Researcher: The target is a GNAT family protein from an unclassified Clostridium.

Target sequence: MNIRIEKIETLKDEYLRIITDWYNDSQIKYFLTPNFKETDLRESTLEEVKLWLLNNRSEKERYLVFDNEILIGEFSIDFNFFNLFIKDTKSAWISLCIGNKSYWHRGIGQIIINELEKIVKNSGVNRIELGVFEFNLKAKALYEKVGYKQIGINKNLTYYNGKWYDDIRMEKLI

Starting minibinder: PAWLNLNDPDDKKAFKRQVRKVYPDLPNLEELIDDFIEEYTKKYDPAASLEDLMFRFEKFRKEAQK

Predicted complex (target, then binder):
Amino acid sequence: MNIRIEKIETLKDEYLRIITDWYNDSQIKYFLTPNFKETDLRESTLEEVKLWLLNNRSEKERYLVFDNEILIGEFSIDFNFFNLFIKDTKSAWISLCIGNKSYWHRGIGQIIINELEKIVKNSGVNRIELGVFEFNLKAKALYEKVGYKQIGINKNLTYYNGKWYDDIRMEKLI
Amino acid sequence: PAWLNLNDPDDKKAFKRQVRKVYPDLPNLEELIDDFIEEYTKKYDPAASLEDLMFRFEKFRKEAQK
Repeated sequence: MNIRIEKIETLKDEYLRIITDWYNDSQIKYFLTPNFKETDLRESTLEEVKLWLLNNRSEKERYLVFDNEILIGEFSIDFNFFNLFIKDTKSAWISLCIGNKSYWHRGIGQIIINELEKIVKNSGVNRIELGVFEFNLKAKALYEKVGYKQIGINKNLTYYNGKWYDDIRMEKLI
Repeated sequence: PAWLNLNDPDDKKAFKRQVRKVYPDLPNLEELIDDFIEEYTKKYDPAASLEDLMFRFEKFRKEAQK
């Protein structure tokens, strides 16, 4: 296993198709994307995902995660997120998707978070904030294991399995 | 990404709800939201991610408070 991270500046069609499949996968999308209505999340098109991944504000950076040549995940770092709970210090907002299911339950999340934190620190930022849906118990446990702590909740942020659930807001000083 | 279409009444309602959560103390918020939606849909595709809409609303409200 050889984990490597690439900043997204261009995107091969092969990887665009894989990421689009992740964003439309019912086992992934509801854990990654908040649902603001009592209907199913609609499917994203290839073109929408392409624009989402490539057409970013300068403060938002996106990265691909590989095991050798196999695409296994992607993450983003946003240095100007619109809805931080703590607004009086410069912070990075992060999102992480390990979309390749063959890599689930292998402890890879810790490795990726460690590398992501190095990128944030090298940018001169020493605080990370993120959200985890309350039903995403594995992600919550992962972030707690690597030193994140809960600082609050967004009540009833996302609709999932017939109910509204909270988004747990977490932080770490790095 | 959370895709919304501001011409869809349910999506518009969802967007307004998120703006109210983020800016609970902003004066004249409902009028500001309505003005934003009207101006945005004249210039841009009404289908957008919530993140993009919220970023543009933040810029819009700051300009309006100048």

Every structure and outcome here is computed, so treat each as a plausible estimate rather than a measurement.

What does P1K do at the binder's N-terminus?

Modeller: It is predicted to bind worse. Lys1 still lies against the target's Tyr23 and Trp52, but the binder's Trp3, Asp11 and Lys21 each lose a contact. Proline's rigidity may help seat the binder.

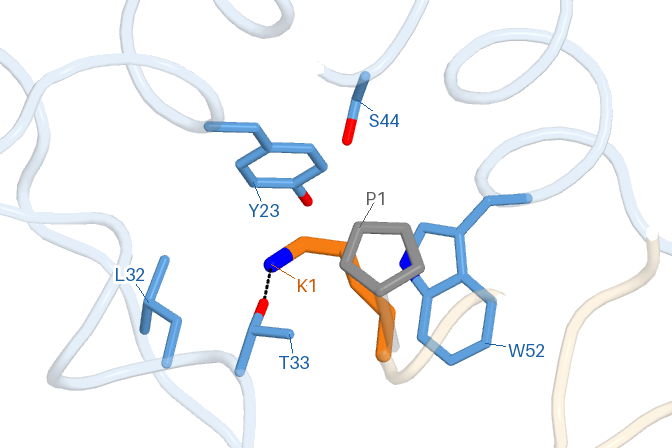
P1K near target Tyr23 and Trp52, with the old side chain gray, the new one orange and target residues blue. Only one of the repeated predictions is pictured each time, with dashes for its possible hydrogen bonds; a bond that most other predictions lack is treated as absent in the text.

Researcher: And K21R, in the first helix?

Modeller: The modelled interface improves, and this candidate becomes the parent. Lysine hydrogen-bonds to the backbone of target Lys155 and Asn156. Arginine keeps the Lys155 bond and rests against Asn154 and Leu157, so its broad, flat end may suit this loop by combining bonding with packing.

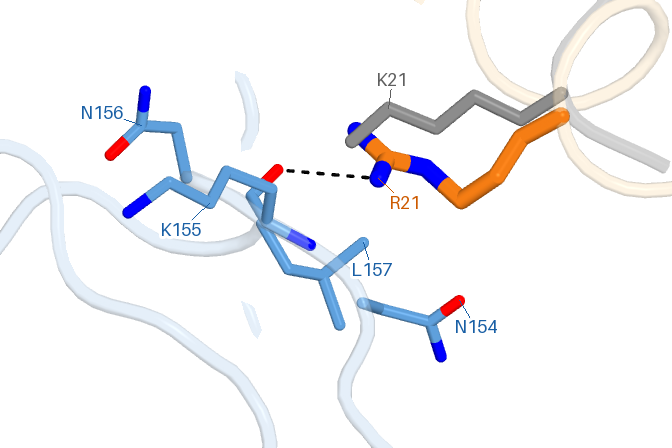
K21R beside target Asn154, Lys155, Asn156 and Leu157.

Researcher: What about D11S, earlier in that helix?

Modeller: Predicted binding is about the same, so the parent stays. A salt bridge to target Lys37 becomes a hydrogen bond, which suggests the charge is dispensable.

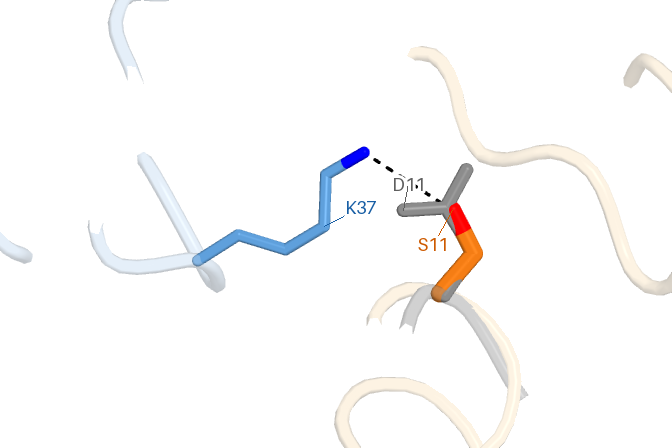
D11S beside target Lys37.

Researcher: How does F55I fare in the third helix?

Modeller: It is expected to bind much like the parent and is not kept. Isoleucine leans on target Arg57 as phenylalanine does, so that contact apparently needs no aromatic ring.

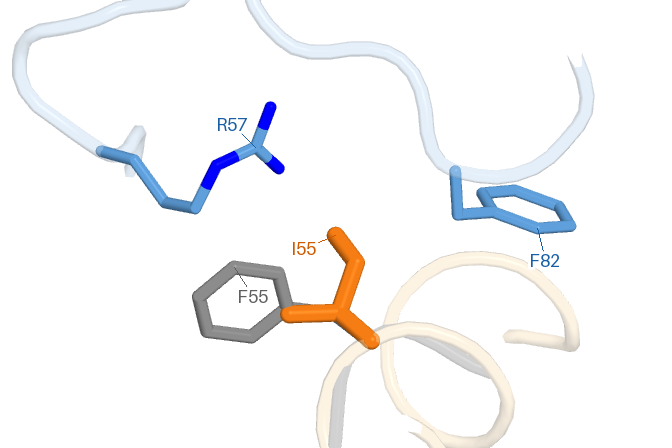
F55I with target Arg57 and Phe82.

Researcher: And A2F, in the opening loop?

Modeller: Predicted binding holds level, and Ala2 stays. Alanine touches target Phe36, while phenylalanine also reaches Asn35, Lys37 and Leu41. The wider contact brings no evident benefit.

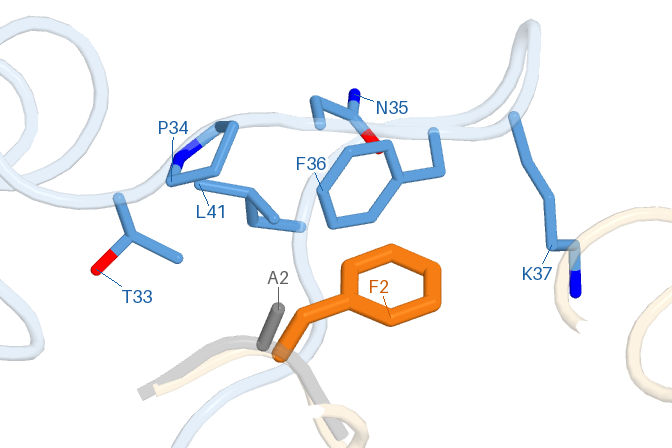
A2F near target Asn35, Phe36, Lys37 and Leu41.

Researcher: What happens with N7H, in the loop before the first helix?

Modeller: The modelled interface is about as good as before, so the parent stands. Neither residue touches the target consistently, although the binder's Glu51 and Phe55 now meet target Phe82.

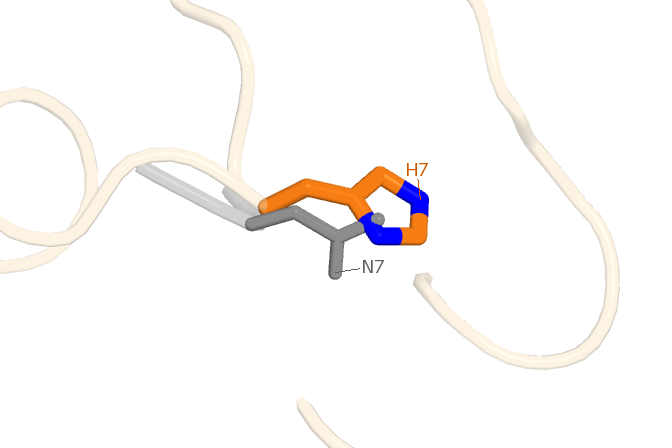
N7H, with no target residue close enough to draw.

Researcher: What about M54E+F55W, neighbours in the third helix?

Modeller: This candidate is expected to be a weaker binder. Position 54 still meets target Phe82, and position 55 still meets Arg57. The contacts don't explain the drop, and neither mutation can be singled out.

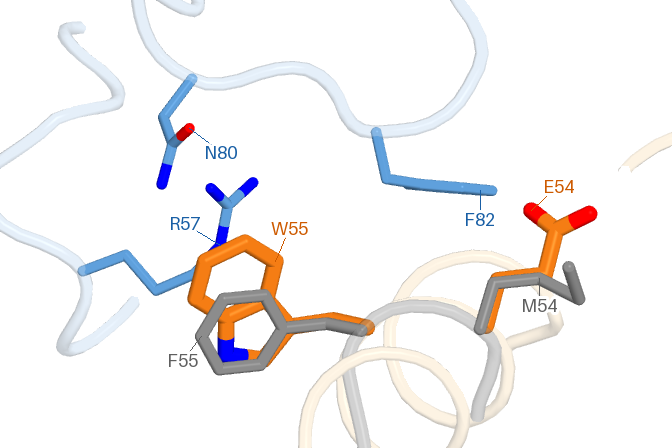
M54E+F55W with target Arg57, Asn80 and Phe82.

Researcher: Back in the first helix, what does R21M do?

Modeller: It is predicted to bind more weakly. Methionine keeps the packing against target Asn154 and Leu157 but cannot donate a hydrogen bond to the Lys155 backbone. That bond probably matters when nothing makes up for it.

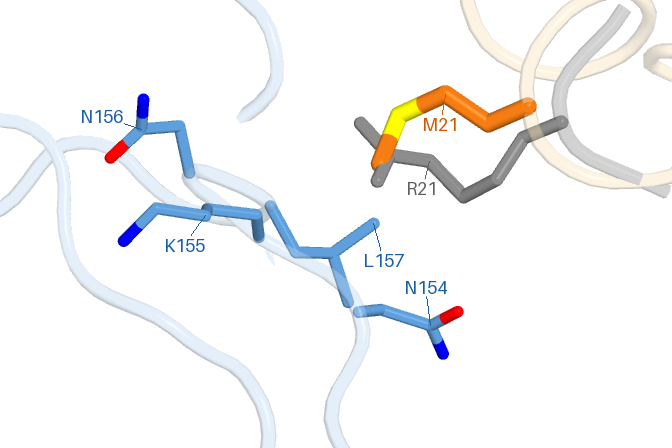
R21M beside target Asn154, Lys155 and Leu157.

Researcher: And R21S+M54E?

Modeller: Predicted binding is essentially unchanged, and the parent remains. Ser21 gives up arginine's contacts, while Glu54 stays against target Phe82 and adds a hydrogen bond to Asn83. Among other shifts, the binder's Arg17 takes over bonding to the target's Lys155 backbone. These gains may offset the loss.

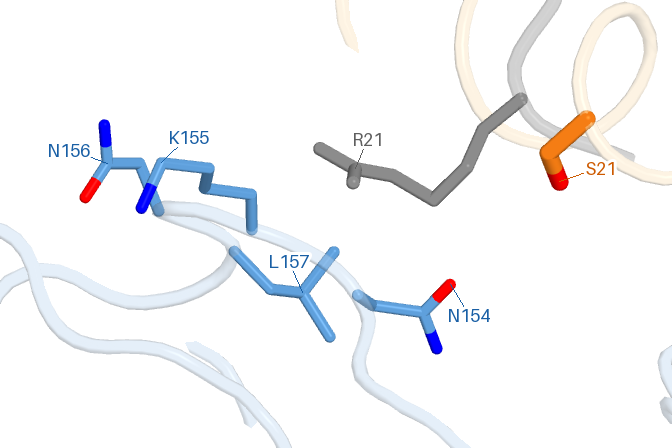
R21S near target Asn154, Lys155 and Leu157.

Researcher: How about Q18M, also in the first helix?

Modeller: It is expected to bind about equally well and is not carried forward. Methionine retains glutamine's contact with target Phe36 and adds Phe82. Elsewhere some packing is gained, but the binder's Ala2 leaves Phe36.

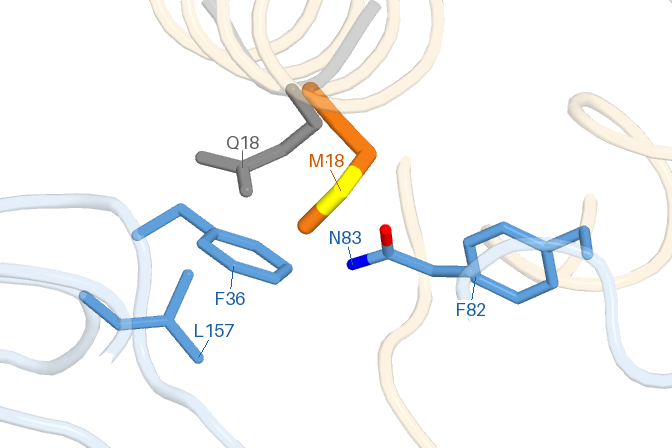
Q18M with target Phe36 and Phe82.

Researcher: What does L50F+K62D do in the third helix?

Modeller: It is predicted to bind more tightly and becomes the parent, with Arg21 retained. Leu50 touches only target Phe36, whereas Phe50 spans Phe36 and Phe82, and the binder's Glu58 also reaches Phe82. Position 62 makes no lasting contact before or after. An aromatic cluster is a plausible explanation, but the mutations arrive together, so the charge reversal may contribute.

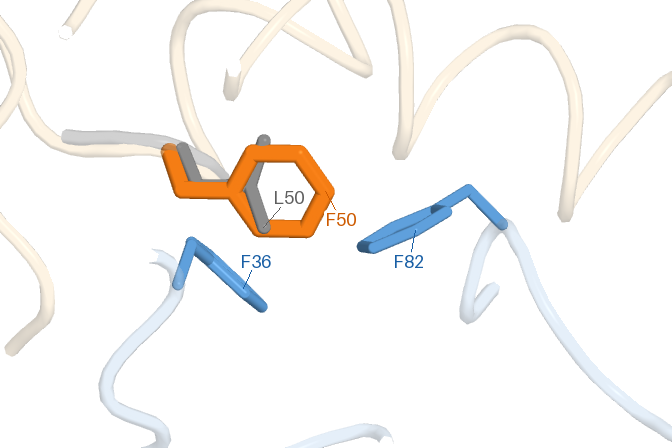
L50F with target Phe36 and Phe82.

Researcher: And R17A+R21F, a helical turn apart?

Modeller: The modelled interface deteriorates. Ala17 loses the hydrogen bond to the backbone of target Phe36. Phe21 rests on Asn154, giving up the Lys155 bond and the Leu157 contact. Neither new side chain can donate a hydrogen bond, which may be the cost.

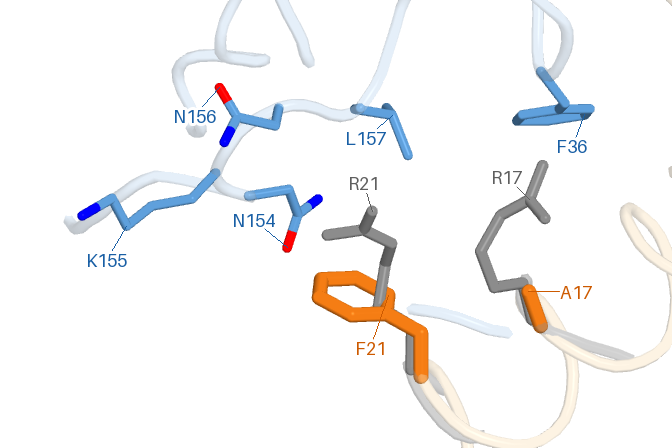
R17A+R21F near target Phe36, Asn154, Lys155 and Leu157.

Researcher: What about P1Q at the N-terminus?

Modeller: A weaker binder is expected. Gln1 keeps target Trp52 and hydrogen-bonds to Thr33, but leaves Tyr23, and the binder's Trp3 loses its packing against Ser44. As with lysine, replacing proline seems to unsettle Trp3.

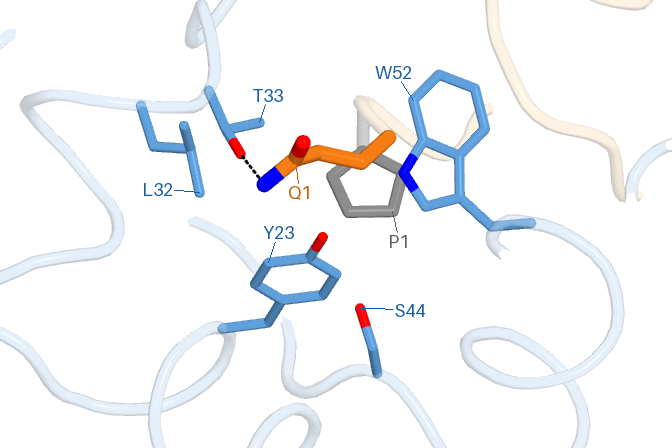
P1Q near target Tyr23, Thr33, Ser44 and Trp52.

Researcher: How does W3F+F55E fare, in the first strand and third helix?

Modeller: This pair is predicted to bind worse. Phe3 still touches target Ser44 and Glu48, but loses Arg42 and the Ser44 hydrogen bond. Glu55 forms a salt bridge with target Arg57 while losing Phe81 and Phe82. The new charge pair apparently cannot cover these losses, though either mutation could be responsible.

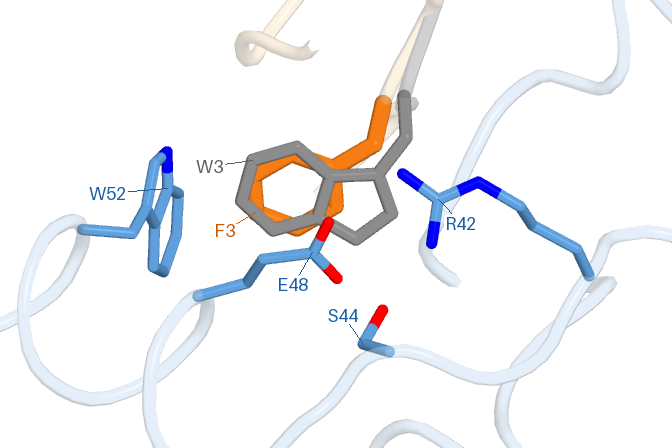
W3F with target Arg42, Ser44, Glu48 and Trp52.

Researcher: And Q18S+Y23I, in the first helix and the loop after it?

Modeller: It is predicted to bind far more weakly. The short Ser18 only grazes target Phe36, where glutamine packs against it. The binder's Tyr23 just brushes target Phe82, and Ile23 has no consistent contact. Uncovering Phe36 may hurt, but these small contact changes don't fully explain so large a drop.

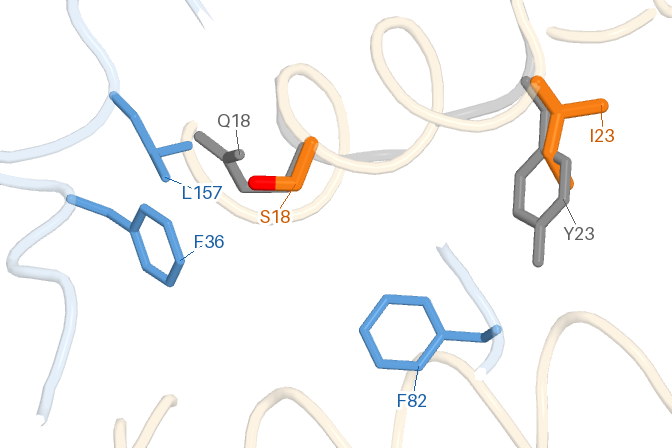
Q18S+Y23I near target Phe36, Phe82 and Leu157.

Researcher: What does P1Q+R21V do?

Modeller: The modelled interface deteriorates sharply. Gln1 again trades target Tyr23 for a hydrogen bond to Thr33, and the binder's Trp3 loses Arg42 and Ser44. Val21 touches target Leu157 but cannot bond to Lys155. New contacts from the binder's Ala14, Arg17 and Gln18 do not rescue it. Since P1Q alone costs less, valine probably adds to the damage.

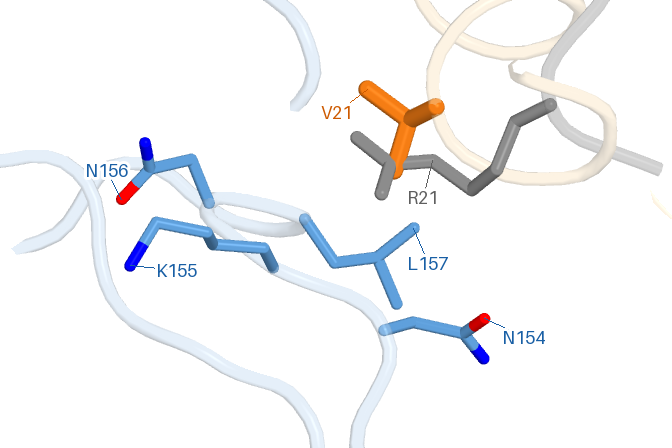
R21V beside target Asn154, Lys155 and Leu157.

Researcher: Which candidate is best overall?

Modeller: The one carrying K21R+L50F+K62D, which is predicted to bind far better than the start, with a confidently modelled interface.

Final sequence: PAWLNLNDPDDKKAFKRQVRRVYPDLPNLEELIDDFIEEYTKKYDPAASFEDLMFRFEKFRDEAQK

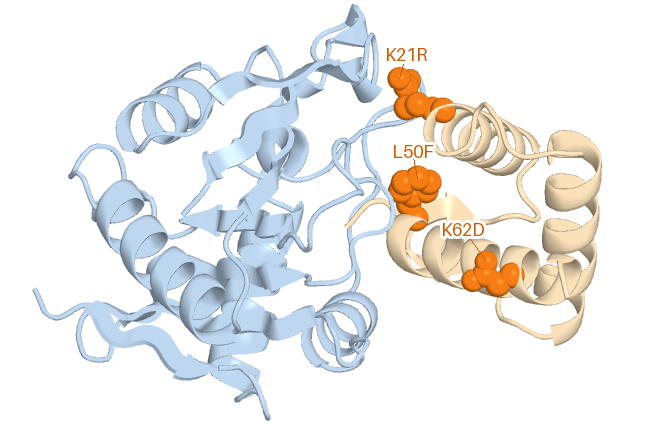
The whole final complex, with the target pale blue, the binder pale orange and the side chains of K21R+L50F+K62D as orange spheres.

Researcher: What does this target want from a binder?

Modeller: The predictions favor covering the target's Phe36 and Phe82. An aromatic ring at binder position 50 spans both, supported by Met54, a hydrophobic residue at 55, and a long side chain such as glutamine or methionine at 18. They also favor hydrogen-bond donors that reach the target's backbone: Arg17 to Phe36, and Arg21 to Lys155. At the N-terminus, they prefer Pro1 against target Tyr23 and Trp52, with Trp3 along Arg42, Ser44 and Glu48. The binder's Glu51 pairs with target Arg57 and Lys60, though no candidate tests it.

The predictions argue against replacing Pro1 with a flexible polar residue, or removing those donors without compensation. Shrinking positions 3 or 18 also looks risky, although that evidence comes from paired mutations. Extra contacts alone, as with Phe2, need not improve predicted binding.